User: How does this 94-residue minibinder sit on its target, a WYL domain-containing protein from Gloeobacterales?

Target sequence: MYEPQPVQIRFLKKVAPFIREQRWHPTQSIEEHPDGALTLHMRIPGLAEVMRWVMGYGGDAIVEGCPELVEMIRLESAKMAKNYQ

Starting design: SRRRRIRRIVRLFREIMRLYREANRIGESEEMERIYDRIYRLADELLREFSRLDRESQEEVERELERERRRSRGNKLLYGWVLSLMERERRRRR

This is the structural model for those sequences.
Amino acid sequence: MYEPQPVQIRFLKKVAPFIREQRWHPTQSIEEHPDGALTLHMRIPGLAEVMRWVMGYGGDAIVEGCPELVEMIRLESAKMAKNYQ
Amino acid sequence: SRRRRIRRIVRLFREIMRLYREANRIGESEEMERIYDRIYRLADELLREFSRLDRESQEEVERELERERRRSRGNKLLYGWVLSLMERERRRRR
Repeated sequence: MYEPQPVQIRFLKKVAPFIREQRWHPTQSIEEHPDGALTLHMRIPGLAEVMRWVMGYGGDAIVEGCPELVEMIRLESAKMAKNYQ
Repeated sequence: SRRRRIRRIVRLFREIMRLYREANRIGESEEMERIYDRIYRLADELLREFSRLDRESQEEVERELERERRRSRGNKLLYGWVLSLMERERRRRR
């Protein structure tokens, strides 16, 4: 079975409007913050695809839940940083 | 037989995407759970058909579905999930 995992992703003010205007997964919910950011909560399989999607927003998307996803992004970010040294 | 298998994979992919869009419209519910059960069964069938293709045909169908994903303006996360399952299946065979 393709096991969904809970993820929590903070999208900063610059990208939050784009995130708010689309439904990314049927399990999603949005938590609005006073600074204009939002946190997207969803239960979703396929963390590799979620990683690629999140990283597409650069520093304007931060994974705050799902330790496996955080570690995946940490490793990929380090690899990317090495490529530009 | 190879062409029929490729066409079946494409049809399965499209049905999965249709079901996912329906689940997104409905939202979290028992109905959404039933739709996901069917999505998972179709994904398993798709992967079984995909595993029976030679590597060249696997790469061909992956390129075709990637083109379909690009033409689909929305829900890129949805398309990417199935494509990643196929990539994982292909790599498992080495």

Expert: Every structure and binding effect here is computed; none is measured. The binder's Tyr20, Ala23, Asn24, Glu28, Met32 and Tyr36 gather around the target's Arg23–Pro26 loop, with Glu28 also forming a salt bridge to target Arg43. Binder Tyr40, Ala43, Asp44, Trp81 and Leu85 surround target Tyr2, while binder Leu77 rests on target Ile44, Glu49 and Trp53. Each variant is compared with the template, meaning the best design so far.

User: Does G80M enhance affinity?

Expert: No, predicted affinity is diminished. Gly80, in binder helix 4, only grazes target Glu49. Methionine adds a long, greasy side chain, but this variant has no reliable pose to interpret.

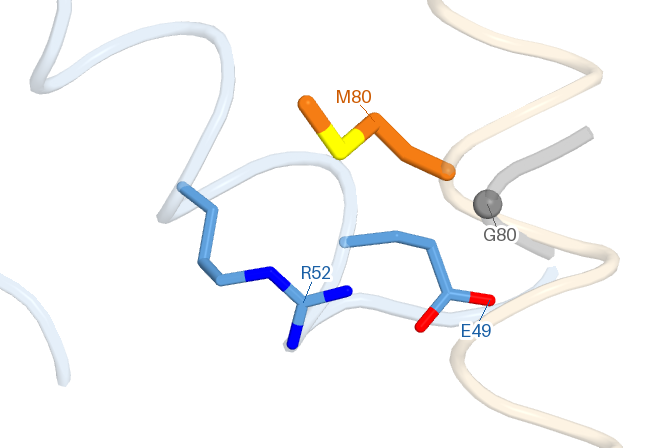
G80M beside target Glu49 and Arg52, with the old residue gray, the new one orange and the target's residues blue. In every panel, a dashed line is a polar contact in that particular model; some don't hold up in repeat predictions, and the text doesn't count them.

User: Does the N24R, E87Q variant hold on more tightly?

Expert: Seemingly not; its modelled grip loosens greatly. Asn24, in binder helix 1, lies against target Arg23 and His25, whereas binder Glu87 makes no lasting contact. Arginine might be repelled by Arg23, but the pose is uncertain and neither swap is isolated.

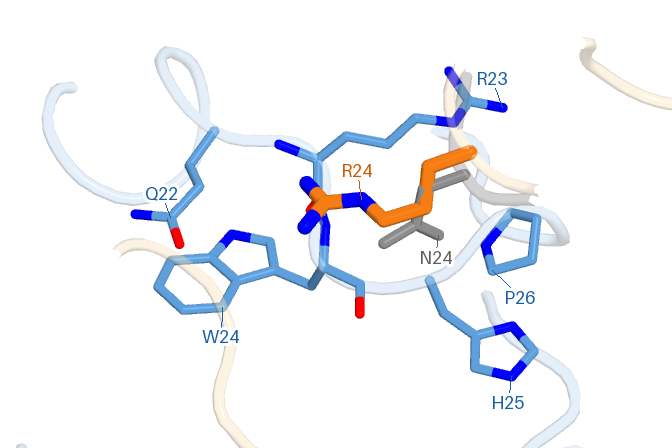
N24R overlaid on the template's pose, near target Arg23, Trp24 and His25.

User: Is E33M expected to enhance or reduce affinity?

Expert: To reduce it. Glu33, in binder helix 2, has no stable hold on the target and the variant's placement is unclear, so contacts don't explain the loss.

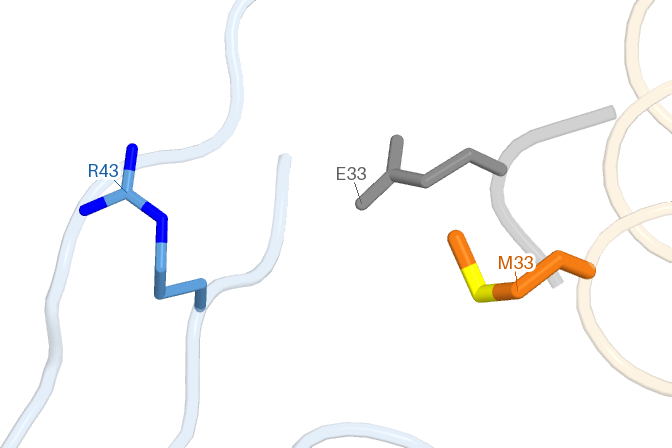
E33M with target Arg43.

User: Is L77V better, worse or a tie?

Expert: Far worse, by prediction. Leu77, in binder helix 4, lies on target Ile44, Glu49 and Trp53. No dependable pose emerges; the shorter valine may fail to fill this largely hydrophobic site.

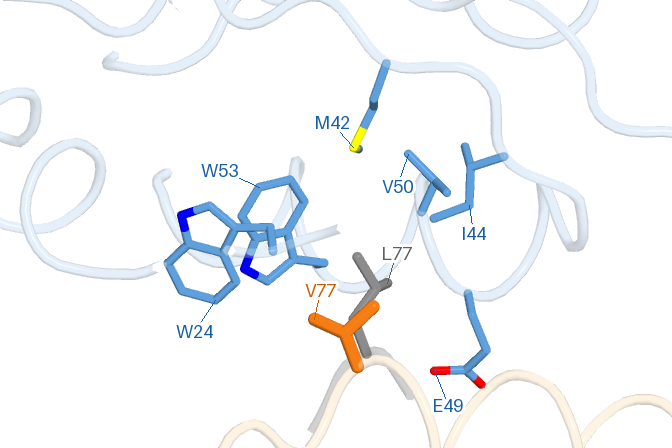
L77V overlaid on the template's pose, near target Ile44, Glu49 and Trp53.

User: Does A23G give better affinity?

Expert: No, poorer predicted affinity, with an uncertain pose. Binder Ala23 touches target Pro26. Glycine removes that methyl group and may also loosen helix 1.

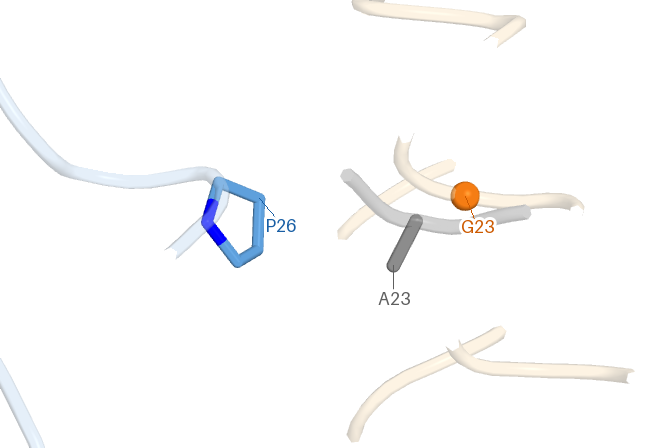
A23G overlaid on the template's pose, beside target Pro26.

User: Is binding lost with G27S and E33D?

Expert: Yes, predicted binding declines, and the pose is unresolved. Binder Gly27 skims target Arg23 and Pro26, while Glu33 has no regular partner. The binder's loop may need glycine's flexibility, but either swap could be responsible.

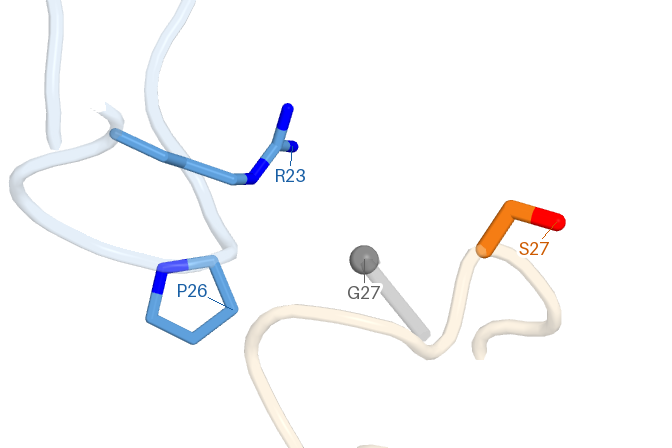
G27S overlaid on the template's pose, near target Arg23 and Pro26.

User: Do G80K and L85Q together enhance affinity?

Expert: No, predicted affinity is greatly diminished, with no trustworthy pose. Lysine replaces the binder's glycine near target Glu49, and polar glutamine replaces a leucine lying against target Tyr2. Losing that hydrophobic cover could hurt, though the effects can't be separated.

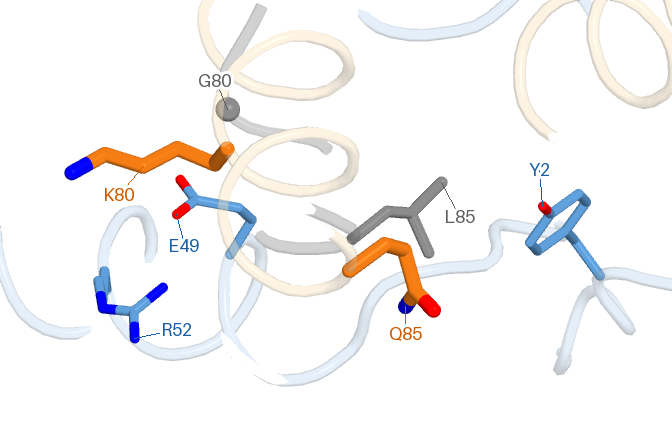
G80K and L85Q overlaid on the template's pose, with target Tyr2, Glu49 and Arg52.

User: Does L47M hold the target more tightly?

Expert: Seemingly not; its modelled grip loosens. Leu47, in binder helix 2, only brushes target Tyr2, and the variant isn't reliably placed, leaving the cause unclear.

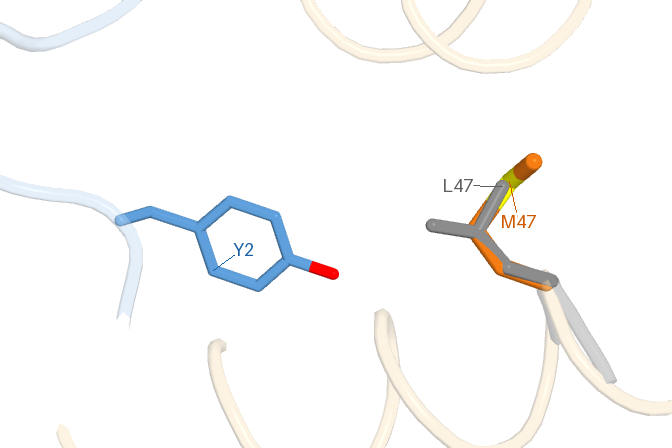
L47M overlaid on the template's pose, near target Tyr2.

User: What is W81Y expected to do to affinity?

Expert: Reduce it. Trp81, in binder helix 4, contacts both Tyr2 and Pro45 of the target. Tyrosine's smaller ring may span them less well, although the variant's pose is doubtful.

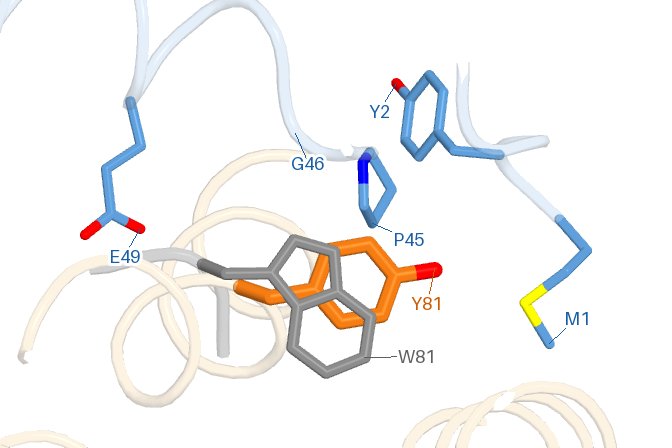
W81Y near target Tyr2 and Pro45.

User: Better, worse or a tie for Y40D with D44Y?

Expert: Worse, as predicted. Both helix 2 residues of the binder touch target Tyr2, and Asp44 hydrogen-bonds to it. Exchanging ring and carboxylate plausibly spoils that arrangement, but no clear pose confirms this.

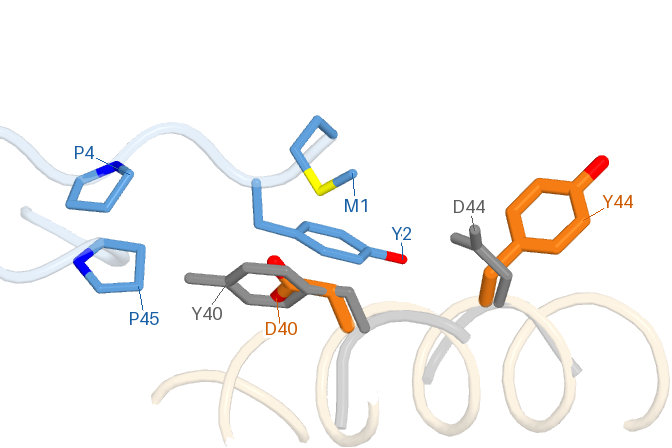
Y40D and D44Y overlaid on the template's pose, around target Tyr2.

User: Does S84G give better affinity?

Expert: Yes, better predicted affinity, so it becomes the template. Ser84, in binder helix 4, just reaches target Glu49, and glycine makes no persistent contact. Elsewhere, binder Asn24 and Asn75 gain hydrogen bonds to target Arg23's backbone. Removing the side chain may let the binder settle more snugly.

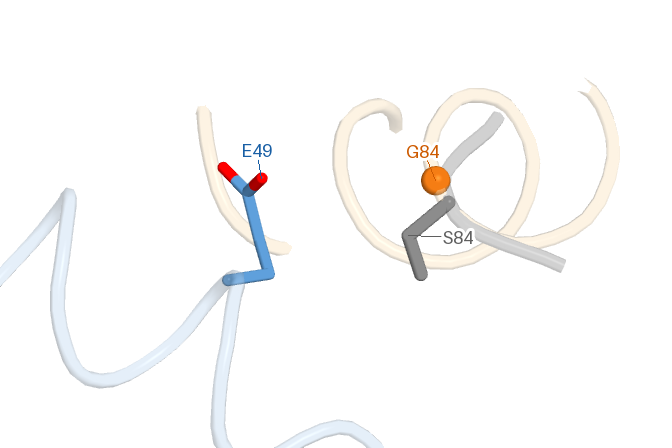
S84G near target Glu49.

User: Is binding lost with R88D?

Expert: Yes, computed binding declines. Arg88, in binder helix 4, grazes target Ala48, while aspartate has no steady partner. Binder Tyr20 and Glu28 also lose hydrogen bonds to the backbone of target Trp24 and Pro26, respectively. A negative charge near target Glu49 may shift the binder.

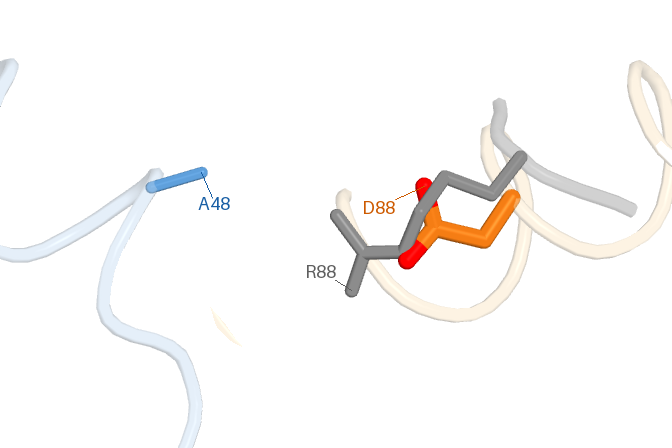
R88D near target Ala48.

User: Do N24I and G80M together enhance affinity?

Expert: Yes, predicted affinity is greatly enhanced, and both join the template. Binder Ile24 gives up asparagine's hydrogen bonds to target Arg23 but lies against Arg23, His25 and now Pro26. Binder Met80 stretches across target Glu49, Arg52 and Trp53, where glycine offered almost nothing. Binder Tyr36 gains packing against target His25, while Leu77 loses target Val50.

Added nonpolar contact plausibly helps, but neither swap gets sole credit. G80M alone fared worse on the starting design, so its value may depend on Ile24, Gly84 or both.

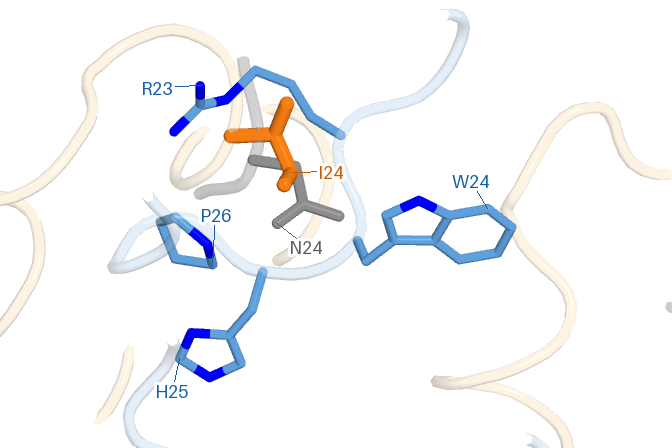
N24I beside target Arg23, Trp24, His25 and Pro26.

User: Does the E28D, A43R variant hold on more tightly?

Expert: Seemingly not; its modelled grip loosens greatly and its pose becomes uncertain. Binder Glu28 touches target Thr27 and pairs with target Arg43, which the shorter aspartate may not reach. Arginine replacing binder Ala43 could also crowd target Tyr2. Either could matter.

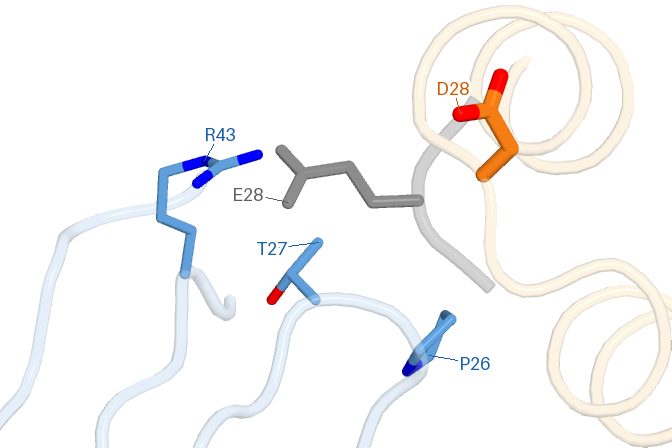
E28D overlaid on the template's pose, near target Pro26, Thr27 and Arg43.

User: Is L77I expected to enhance or reduce affinity?

Expert: To reduce it. Binder Leu77 now nestles among target Trp24, Ile44 and Trp53. Isoleucine keeps the tryptophans but loses Ile44. Like valine, it branches close to the backbone, which may suit this site poorly.

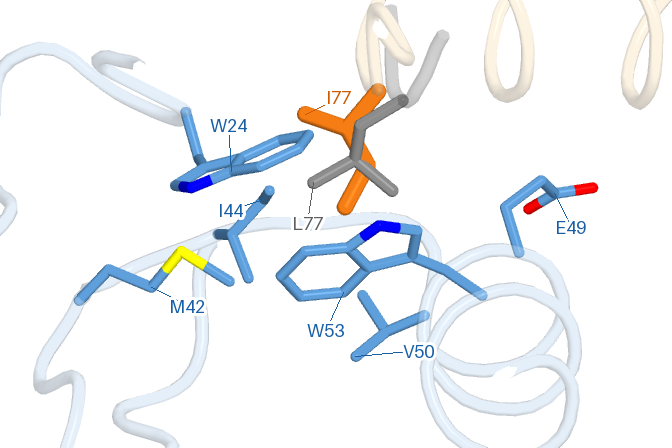
L77I among target Trp24, Ile44 and Trp53.

User: Is N75D better, worse or a tie?

Expert: Far worse, by prediction. Asn75, in a binder loop, hydrogen-bonds to target Arg23's backbone and leans on Trp24. Aspartate only brushes Arg23, and binder Tyr36 loses its packing on target His25. The likely problem is that aspartate, unlike asparagine, cannot donate a side-chain hydrogen bond to a backbone carbonyl.

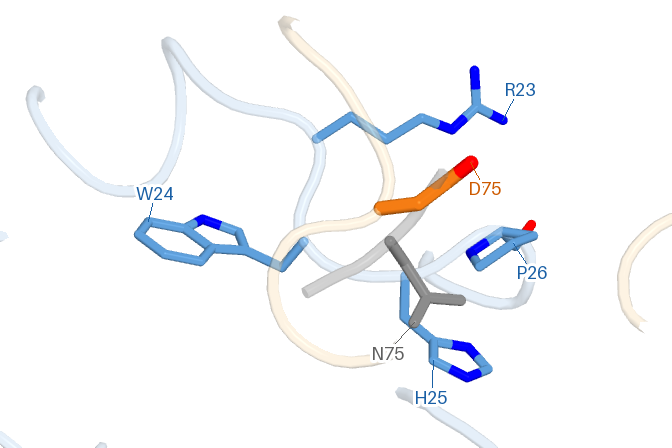
N75D near target Arg23 and Trp24, with the earlier binder overlaid on the variant's pose.

User: Does L77F give better affinity?

Expert: No, poorer predicted affinity. Phenylalanine keeps target Trp24, Ile44 and Trp53, but other contacts rearrange. Binder Trp81 gains a hydrogen bond to target Pro45's backbone and, along with Leu85, reaches target Glu49. Meanwhile binder Met80 loses Glu49, and Ala23 loses target Pro26. The bulkier ring may nudge the binder out of its preferred seat.

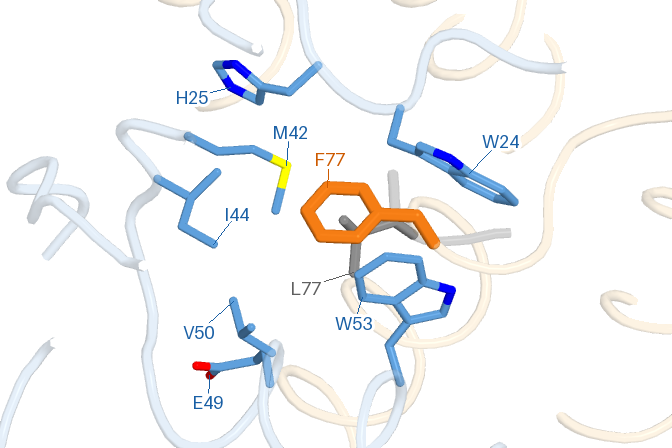
L77F among target Trp24, Ile44, Glu49 and Trp53.

User: Is binding lost with I24Y?

Expert: Yes, predicted binding declines. Tyrosine keeps binder Ile24's contacts with target Arg23, His25 and Pro26 and adds Gln28. Contacts alone don't explain the drop; a compact side chain may simply fit better.

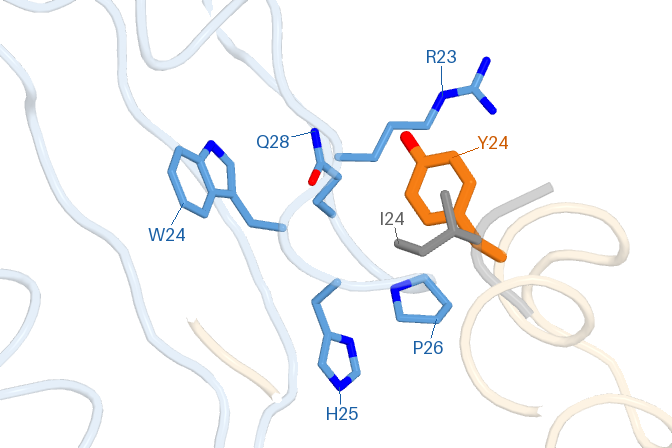
I24Y near target Arg23, His25, Pro26 and Gln28.

User: Does K76I enhance affinity?

Expert: Yes, predicted affinity is enhanced, and the swap is kept. Lys76, in binder helix 4, has no consistent target contact, whereas isoleucine settles against target Trp24. Covering that aromatic ring with a nonpolar side chain probably explains the gain.

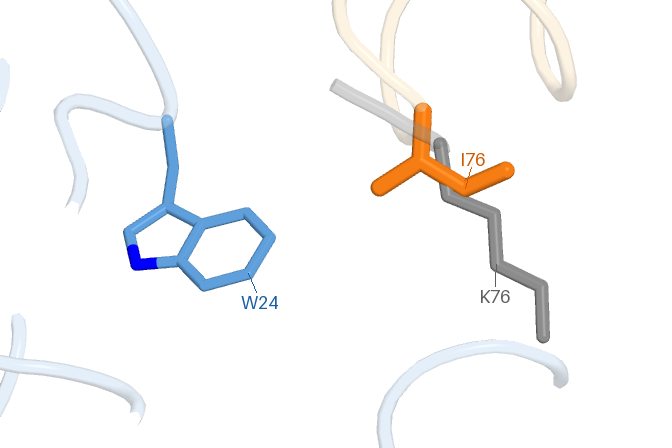
K76I beside target Trp24.

User: Which design is best overall?

Expert: The one carrying N24I, K76I, G80M and S84G. Its predicted binding is far better than the starting design's, and its interface is modelled with confidence.

Final design: SRRRRIRRIVRLFREIMRLYREAIRIGESEEMERIYDRIYRLADELLREFSRLDRESQEEVERELERERRRSRGNILLYMWVLGLMERERRRRR

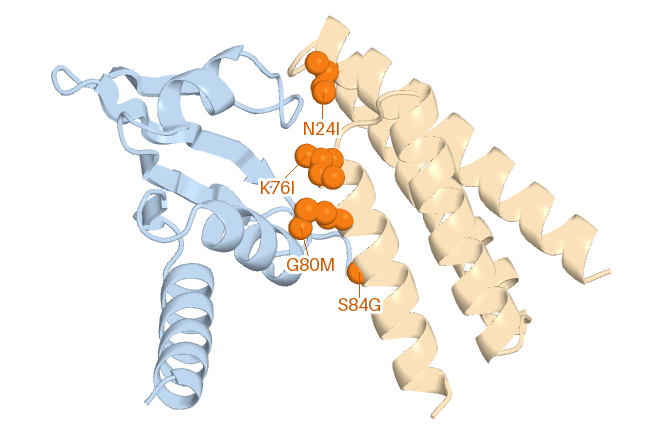
The whole final complex, with the target pale blue, the binder pale orange and the side chains that differ from the start as orange spheres.

User: What does this target want from a binder?

Expert: The predictions favor nonpolar cover secured by well-placed polar groups. Along the target's Arg23–Thr27 stretch, that means Ala23, Ile24 and Met32 against Pro26, with Tyr20, Tyr36 and Asn75 supplying hydrogen bonds and Ile76 covering target Trp24.

At target Trp53, they favor Leu77, which beats valine, isoleucine and phenylalanine, and a long, flexible Met80, provided it comes with Ile24 and Gly84. Target Tyr2 is enclosed by the binder's aromatic Tyr40 and Trp81, hydrophobic Leu85 and hydrogen-bonding Asp44. In the final model, binder Glu28 and Arg88 form salt bridges with target Arg43 and Glu49, respectively.

They disfavor aspartate at binder positions 75 and 88, trimming Ala23 or Trp81, and aromatic rings at 24 or 77, where added contacts still leave predicted binding weaker.